# Nanobody substitutions against EutQ

The target is the ethanolamine utilization protein EutQ from Pseudomonadota, possibly a single domain of it.

Target sequence: MSVTLYRRAEVDFTLVDPAATPDGEYALARLIGVKQSATLGGGLVKFDNCSIEWTLLYDEILVVLSGRFRLRYGEQLENTVEAGPGDVLWLPNKTRLAYEGEKAELFFAVYPGNWRTLNGYPEV

Starting nanobody, numbered sequentially along the chain: QVQLQESGGGLVQAGGSLRLSCAASGSIIRYYQPGWYRQAPGKQREFVAISAADFNLYAGSVKGRFTISRDNAKNTVYLQMNSLEPEDTAVYYCNVRNPVSSYWGQGTQVTVSA

In silico complex, binder last:
């Protein structure tokens, strides 16, 4: 695999868990997966009027590209951080969190990119 | 569609034990991050336990007393609750999630009497 340009206008997002976002949007574009990289995963993600709970199985870096992003985190999701375009978030492995946003779009990168395989999940 | 059914709730005296079970449709528990949550009357739902792939997390209020486990062959996740206290009284919900999907059960009542 050589250097690849992903032009934003050509990126296709897939709705994720639409039942959890009936009045909003949670959508994902996986650009770098196990076919592209042995180590990293990454892509673009949208959060709008939603709250997506997860416990990380990987380290994650987020960069806000547009909109307003909010992250709740901690044992009972008791901590909150808000971020806007250009802001960078470091999310360490095993963090319990909720992704939230108002018309938010972010770049994400995760390590290891094959975390699904390492944890017995199917690659998607 | 994943369907979850909790069982094992009931009335128990303080200091007692209960084991909750959550049976999932299909053979899917191994592909999700299962967890238990609870909601007492007039309160928000709170996290109790999550079984991740190679680790478990517990709320501080239950650590040492509750144990989450799973049986992938039976497609079932469990919550063993020991040393129950009246403050543990709540409806307990099973949840399974992965990065793309999240599913909830209907809940089972646990009542701990003094």
């Amino acid at each position: 695999m050589s250097v690849t340009l992903y032009r934003r206008a050509e990126v296709d997002f897939t709705l994720v868990d639409p039942a959890a976002t009936p009045d909003g949007e949670y959508a994902l574009a996986r650009l770098i997966g196990v076919k592209q990289s042995a180590t990293l995963g990454g892509g673009l993600v949208k959060f709008d009027n939603c709250s997506i709970e997860w416990t990380l199985l990987y380290d994650e870096i987020l960069v806000v590209l547009s909109g307003r992003f909010r992250l709740r985190y901690g044992e009972q999701l008791e901590n909150t951080v808000e971020a806007g375009p250009g802001d960078v978030l470091w999310l360490p492995n095993k963090t319990r969190l909720a992704y939230e946003g108002e018309k938010a779009e972010l770049f994400f990168a995760v390590y290891p990119g094959n975390w699904r395989t390492l944890n017995g999940y199917p690659e998607v | 569609q994943v369907q979850l059914q909790e069982s094992g709730g009931g009335l128990v005296q303080a200091g007692g034990s209960l084991r909750l079970s959550c049976a999932a449709s299909g053979s899917i528990i191994r592909y999700y991050q299962p967890g238990w949550y609870r909601q007492a009357p007039g309160k928000q739902r709170e996290f109790v336990a999550i079984s991740a792939a190679d680790f478990n997390l517990y709320a501080g209020s239950v650590k040492g007393r509750f144990t989450i486990s799973r049986d992938n062959a039976k497609n079932t996740v469990y919550l063993q609750m020991n040393s129950l206290e009246p403050e543990d009284t709540a409806v307990y919900y099973c949840n399974v999630r992965n990065p793309v999907s999240s599913y909830w059960g209907q809940g089972t009542q646990v009542t701990v009497s003094a």

Every structure and outcome here is a computational prediction, and none has been measured in the lab.

## Q33->H

Q33->H, in CDR1, is predicted to bind far more weakly than the starting design. The nanobody's Q33 lies against the target's strand residues W54 and T55, hydrogen bonding to both the backbone and side chain of T55. With histidine, no reliable binding pose emerges. A rigid ring probably cannot reproduce the reach and geometry of the glutamine amide.

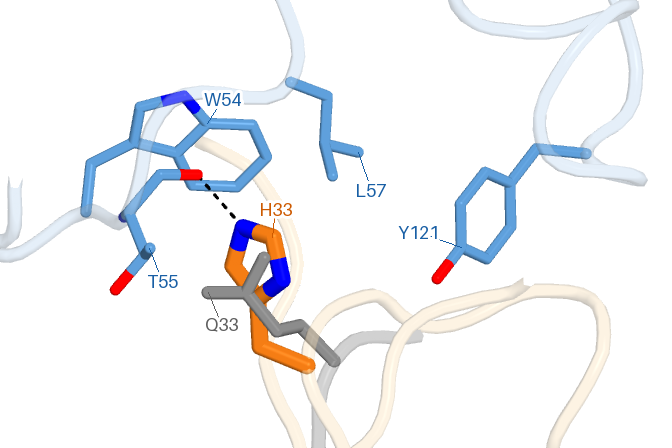
Q33->H beside target W54, T55, L57 and Y121, with the old side chain in gray, the new one in orange and target residues in blue. Each close-up shows one of several predicted models, with close polar atoms joined by dashes; the discussion ignores those that don't recur across predictions.

## Q33->D

With Q33->D, predicted affinity falls sharply. The placement of the nanobody is again uncertain, so the new contacts cannot be read. Aspartate is shorter than glutamine, charged and unable to donate a hydrogen bond, which may make it a poor partner for target W54 and T55.

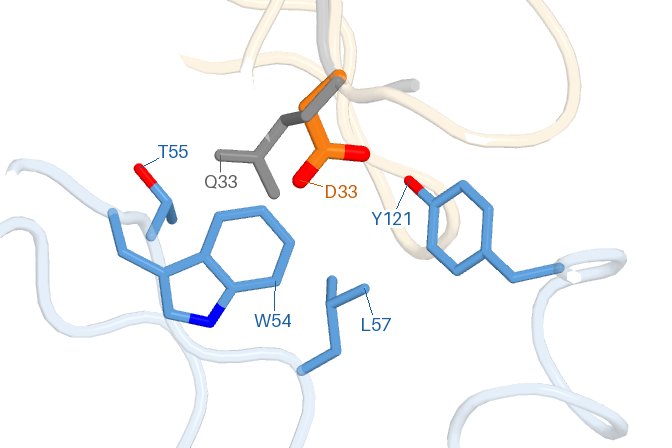
Q33->D laid onto the earlier design's pose, with target W54, T55, L57 and Y121.

## F55->H

F55->H, in CDR2, is computed to be unfavorable. The nanobody's phenylalanine rests on target T55, L57 and K94, while histidine keeps only K94. The smaller, more polar ring seems less suited to the nonpolar surface that threonine, leucine and the lysine stem can offer.

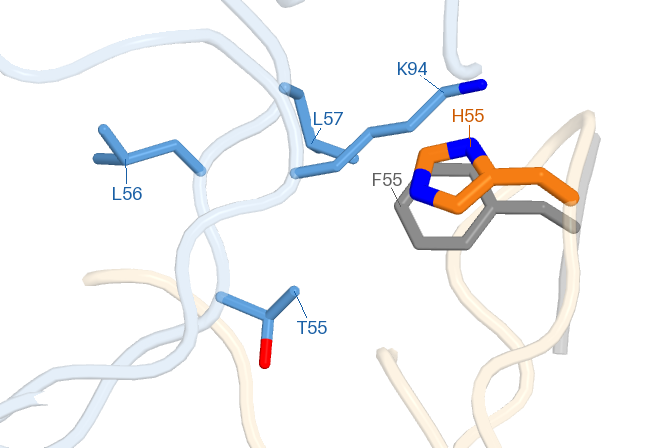
F55->H with target T55, L56, L57 and K94.

## L57->V

Predicted binding is weaker with L57->V in the nanobody's CDR2. This leucine only grazes target T55 and K94, and the shorter valine no longer reaches K94. So light a contact explains little, and an effect on the shape of CDR2 is also possible.

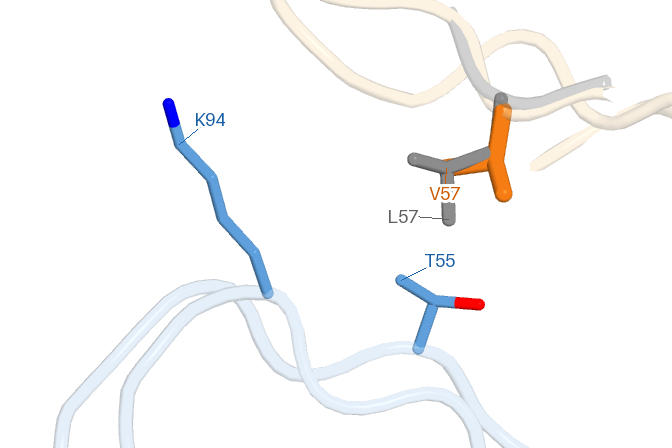
Nanobody L57->V with target T55 and K94.

## R97->Y

R97->Y, in CDR3, is predicted to be harmful. The arginine forms a salt bridge with target E53, hydrogen bonds to its backbone and packs against both E53 and W54. The tyrosine mutant has no dependable pose, plausibly because a neutral ring cannot pair with the glutamate's charge.

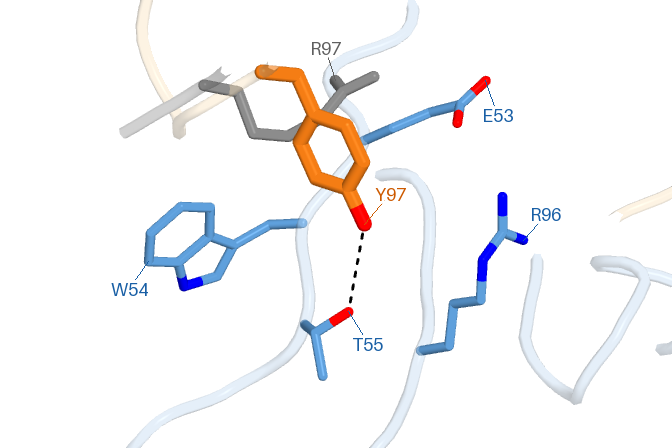
R97->Y with target E53, W54, T55 and R96.

## N56->T

The CDR2 mutant N56->T is predicted to bind more tightly and becomes the running best. Neither asparagine nor threonine makes a lasting contact with the target, so contacts do not account for the gain. Threonine's branched side chain might favor a useful local conformation next to the nanobody's F55.

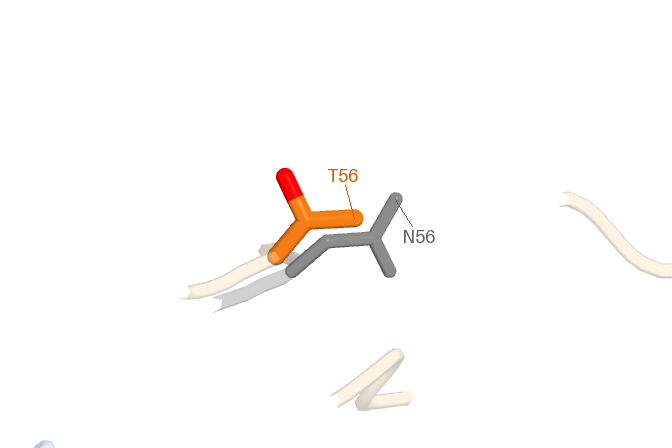
N56->T, with no target residue close enough to be drawn.

## A53->G

Predicted affinity rises with A53->G in CDR2, and it joins N56->T in the running best. The alanine packs against N119, on a target helix, whereas glycine only brushes N119 and target L57. Meanwhile, the nanobody's neighboring A52 gains packing on target T55. Removing the methyl group may let the loop settle more snugly against the strand.

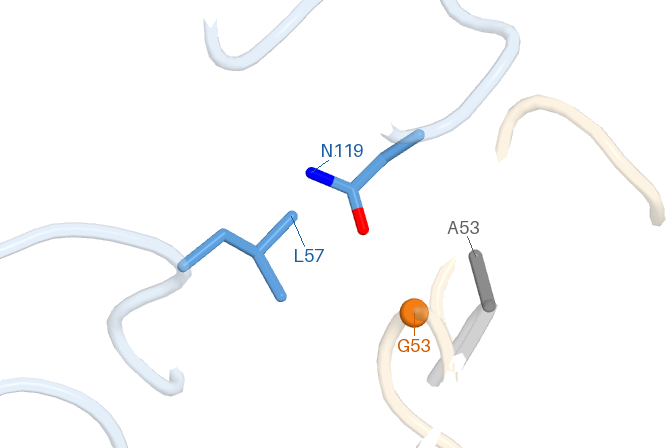
A53->G with target L57 and N119.

## Y58->I

Y58->I, in CDR2, is predicted to be harmless, scarcely differing from the running best, and is not carried forward. Tyrosine and isoleucine both make only glancing contact with target loop residue E75, which suggests that the aromatic ring contributes little.

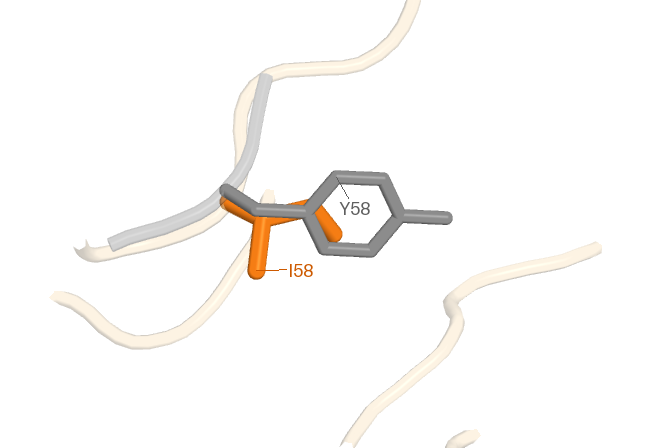
Y58->I, with no target residue close enough to be drawn.

## A52->Y + Y58->R

The CDR2 pair A52->Y + Y58->R is computed to be strongly unfavorable. Where alanine meets only target T55, tyrosine spreads over T55, L57 and K94. The nanobody's I50 also picks up T55, but its F55 loses both T55 and L57. Arginine at 58 stays at the fringe of target E75, with no salt bridge.

The new tyrosine appears to displace F55 from its patch, although this mutant cannot separate the effects of the two substitutions.

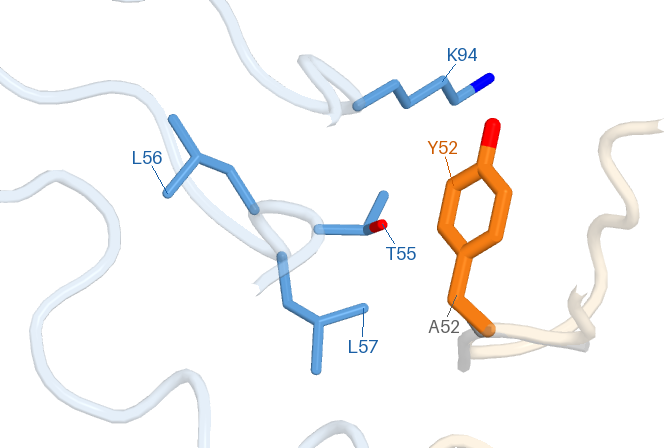
A52->Y with target T55, L56, L57 and K94.

## R97->K

R97->K is predicted to bind more weakly than the running best. Lysine retains the packing on target E53 and W54 but loses the salt bridge to E53. Taken with the tyrosine mutant, this suggests that the site needs more than bulk or positive charge, probably the length and broad hydrogen bonding head of arginine.

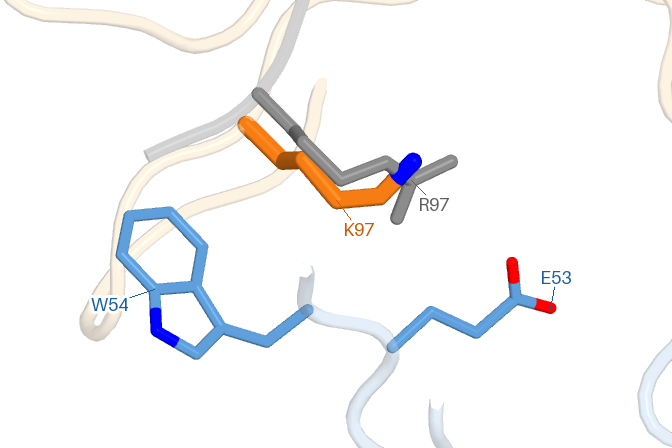
R97->K with target E53 and W54.

## F55->Y

Predicted affinity falls with F55->Y. Like histidine, tyrosine holds on to target K94 and gives up T55 and L57. Packing gained between the nanobody's Y31 and target Y121 does not make up the difference. The added hydroxyl may be hard to accommodate, moving the ring off its nonpolar seat.

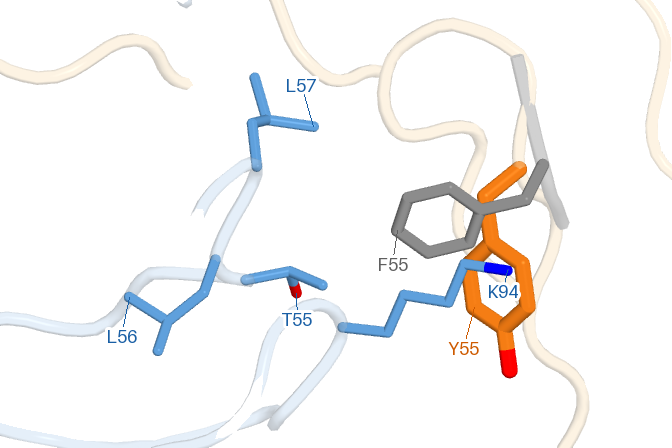
F55->Y with target T55, L56, L57 and K94.

## S101->D

In CDR3, S101->D is predicted to be harmful. Serine and aspartate both sit just within reach of target loop residue D17, so the contacts hardly change. Repulsion between two nearby carboxylates is a likely cause.

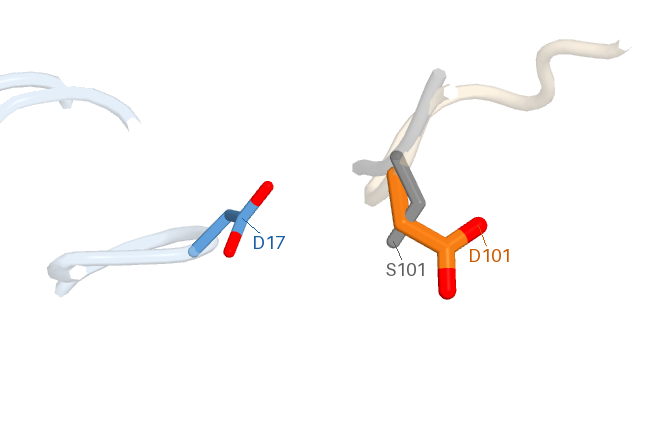
S101->D with target D17.

## Y32->V + F55->W

Predicted binding is weaker for Y32->V + F55->W. In CDR1, position 32 only skims target Y121 with either side chain. Tryptophan at 55 keeps target L57 and K94 but loses T55, and the nanobody's A52 loses T55 too. The larger ring may hold CDR2 away from the strand, though the valine could also contribute to the drop.

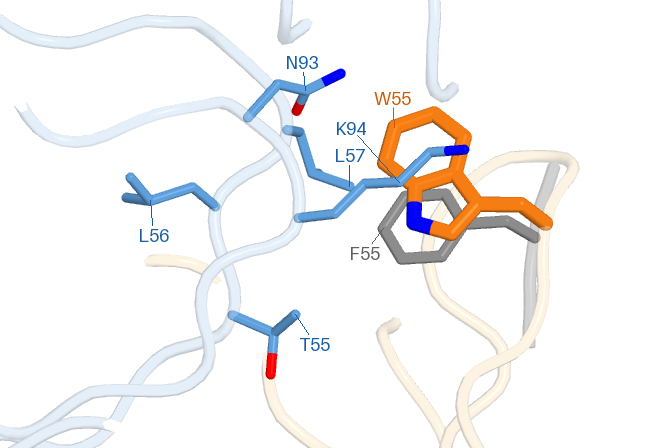
F55->W with target T55, L56, L57, N93 and K94.

## P99->D

P99->D, in CDR3, leaves predicted affinity essentially unchanged, and the running best keeps proline. Both residues make a backbone hydrogen bond to target Y26 and pack on target W54 and W115. Aspartate adds salt bridges to the target's R30 and R116. The cost of stripping water from a charge beside two tryptophans may cancel their benefit.

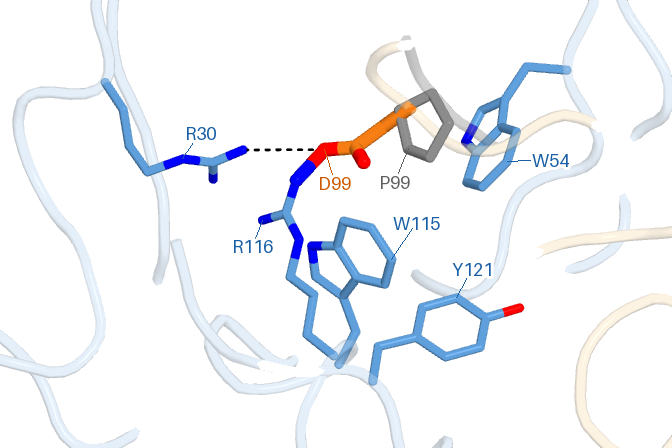
P99->D with target R30, W54, W115, R116 and Y121.

## A52->L + F55->W

A52->L + F55->W is predicted to bind much more weakly. In the running best, the nanobody's A52 and F55 share target T55, and F55 also covers target L57 and K94. The mutant cannot be placed with confidence. Enlarging both residues probably overcrowds this patch, but neither substitution is tested alone.

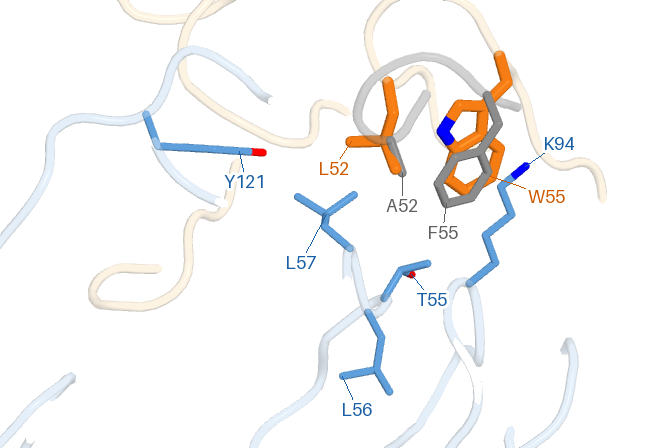
A52->L + F55->W with target T55, L56, L57, K94 and Y121.

## P99->L + V100->G

The CDR3 pair P99->L + V100->G is predicted to be helpful, and both substitutions enter the running best. Leucine preserves the backbone hydrogen bond to target Y26 and the packing on W54 and W115. Glycine trades valine's packing on target V16 for light contact with V16, D17 and Y26, and the nanobody's R97 stops packing on W54.

The contacts alone do not explain the gain. Leucine may fit the tryptophans better while glycine lets the loop adjust, but the credit belongs to the pair.

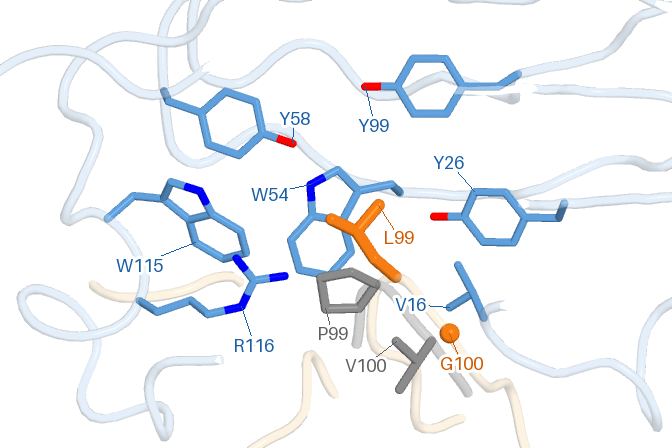
P99->L + V100->G with target V16, Y26, W54, Y58, Y99, W115 and R116.

## Q33->Y

Q33->Y brings a large fall in predicted affinity. Tyrosine keeps target W54 but abandons T55 and its backbone hydrogen bond, instead packing on target L57 and L118 and bonding to the L118 backbone.

The rest of the interface shifts as well. The nanobody's R97 regains W54 and a hydrogen bond to the E53 backbone, and its L99 forms a backbone hydrogen bond with target N119. However, F47 loses its packing on target E75, A52 loses T55, and L99 loses its bond to Y26. As with histidine and aspartate, the likely problem is losing glutamine's fit against T55.

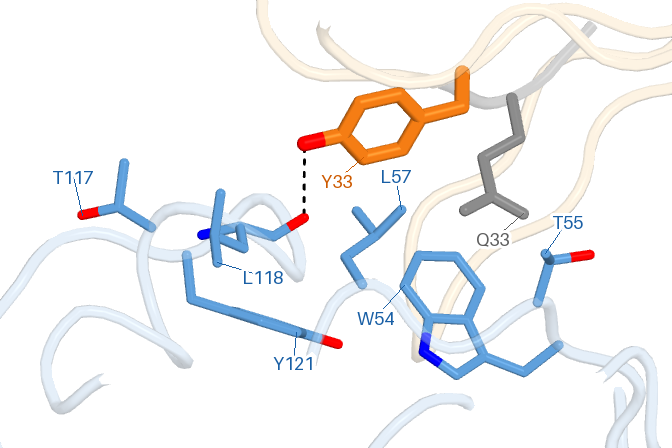
Q33->Y with target W54, T55, L57, T117, L118 and Y121.

## The final design

The best design overall carries A53->G + N56->T + P99->L + V100->G. It is predicted to bind far more tightly than the starting nanobody, and its interface is modelled with confidence.

Final sequence: QVQLQESGGGLVQAGGSLRLSCAASGSIIRYYQPGWYRQAPGKQREFVAISAGDFTLYAGSVKGRFTISRDNAKNTVYLQMNSLEPEDTAVYYCNVRNLGSSYWGQGTQVTVSA

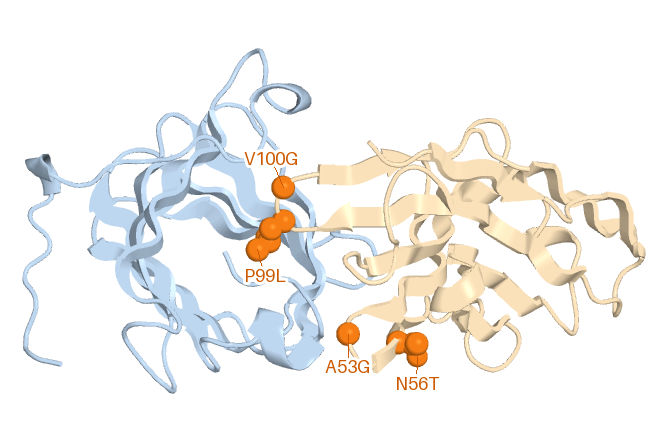
The whole final complex, with the target in pale blue, the nanobody in pale orange and side chains that differ from the start as orange spheres.

## What EutQ wants from a binder

The predictions favor a close fit along the target strand from E53 to T55. On the nanobody, that means glutamine at 33 to hydrogen bond to the T55 backbone, arginine at 97 to pair with E53, and phenylalanine at 55 to cover T55, L57 and K94. Every mutant that replaces one of these three is predicted to bind more weakly.

Around them, the preferred CDR2 has alanine at 52, glycine at 53, threonine at 56 and leucine at 57, while 58 tolerates isoleucine. In CDR3, position 99 packs on target W54 and W115 and bonds to Y26 through its backbone. It accepts several side chains, with leucine followed by glycine the best combination tried. In the final design, the nanobody's S101 hydrogen bonds to target D17.

Other contacts in the final model are untested by substitution. The nanobody's Y37, F47, A59 and G60 engage the target patch of E75, Q76 and R96, and its R30 and Y31 rest on target G120 and P122, respectively.

The predictions argue against a polar ring at 55, an acidic residue facing target D17, and probably extra bulk at 52 or 55. New contacts are not enough to raise predicted affinity, especially when they come at the expense of those with target T55.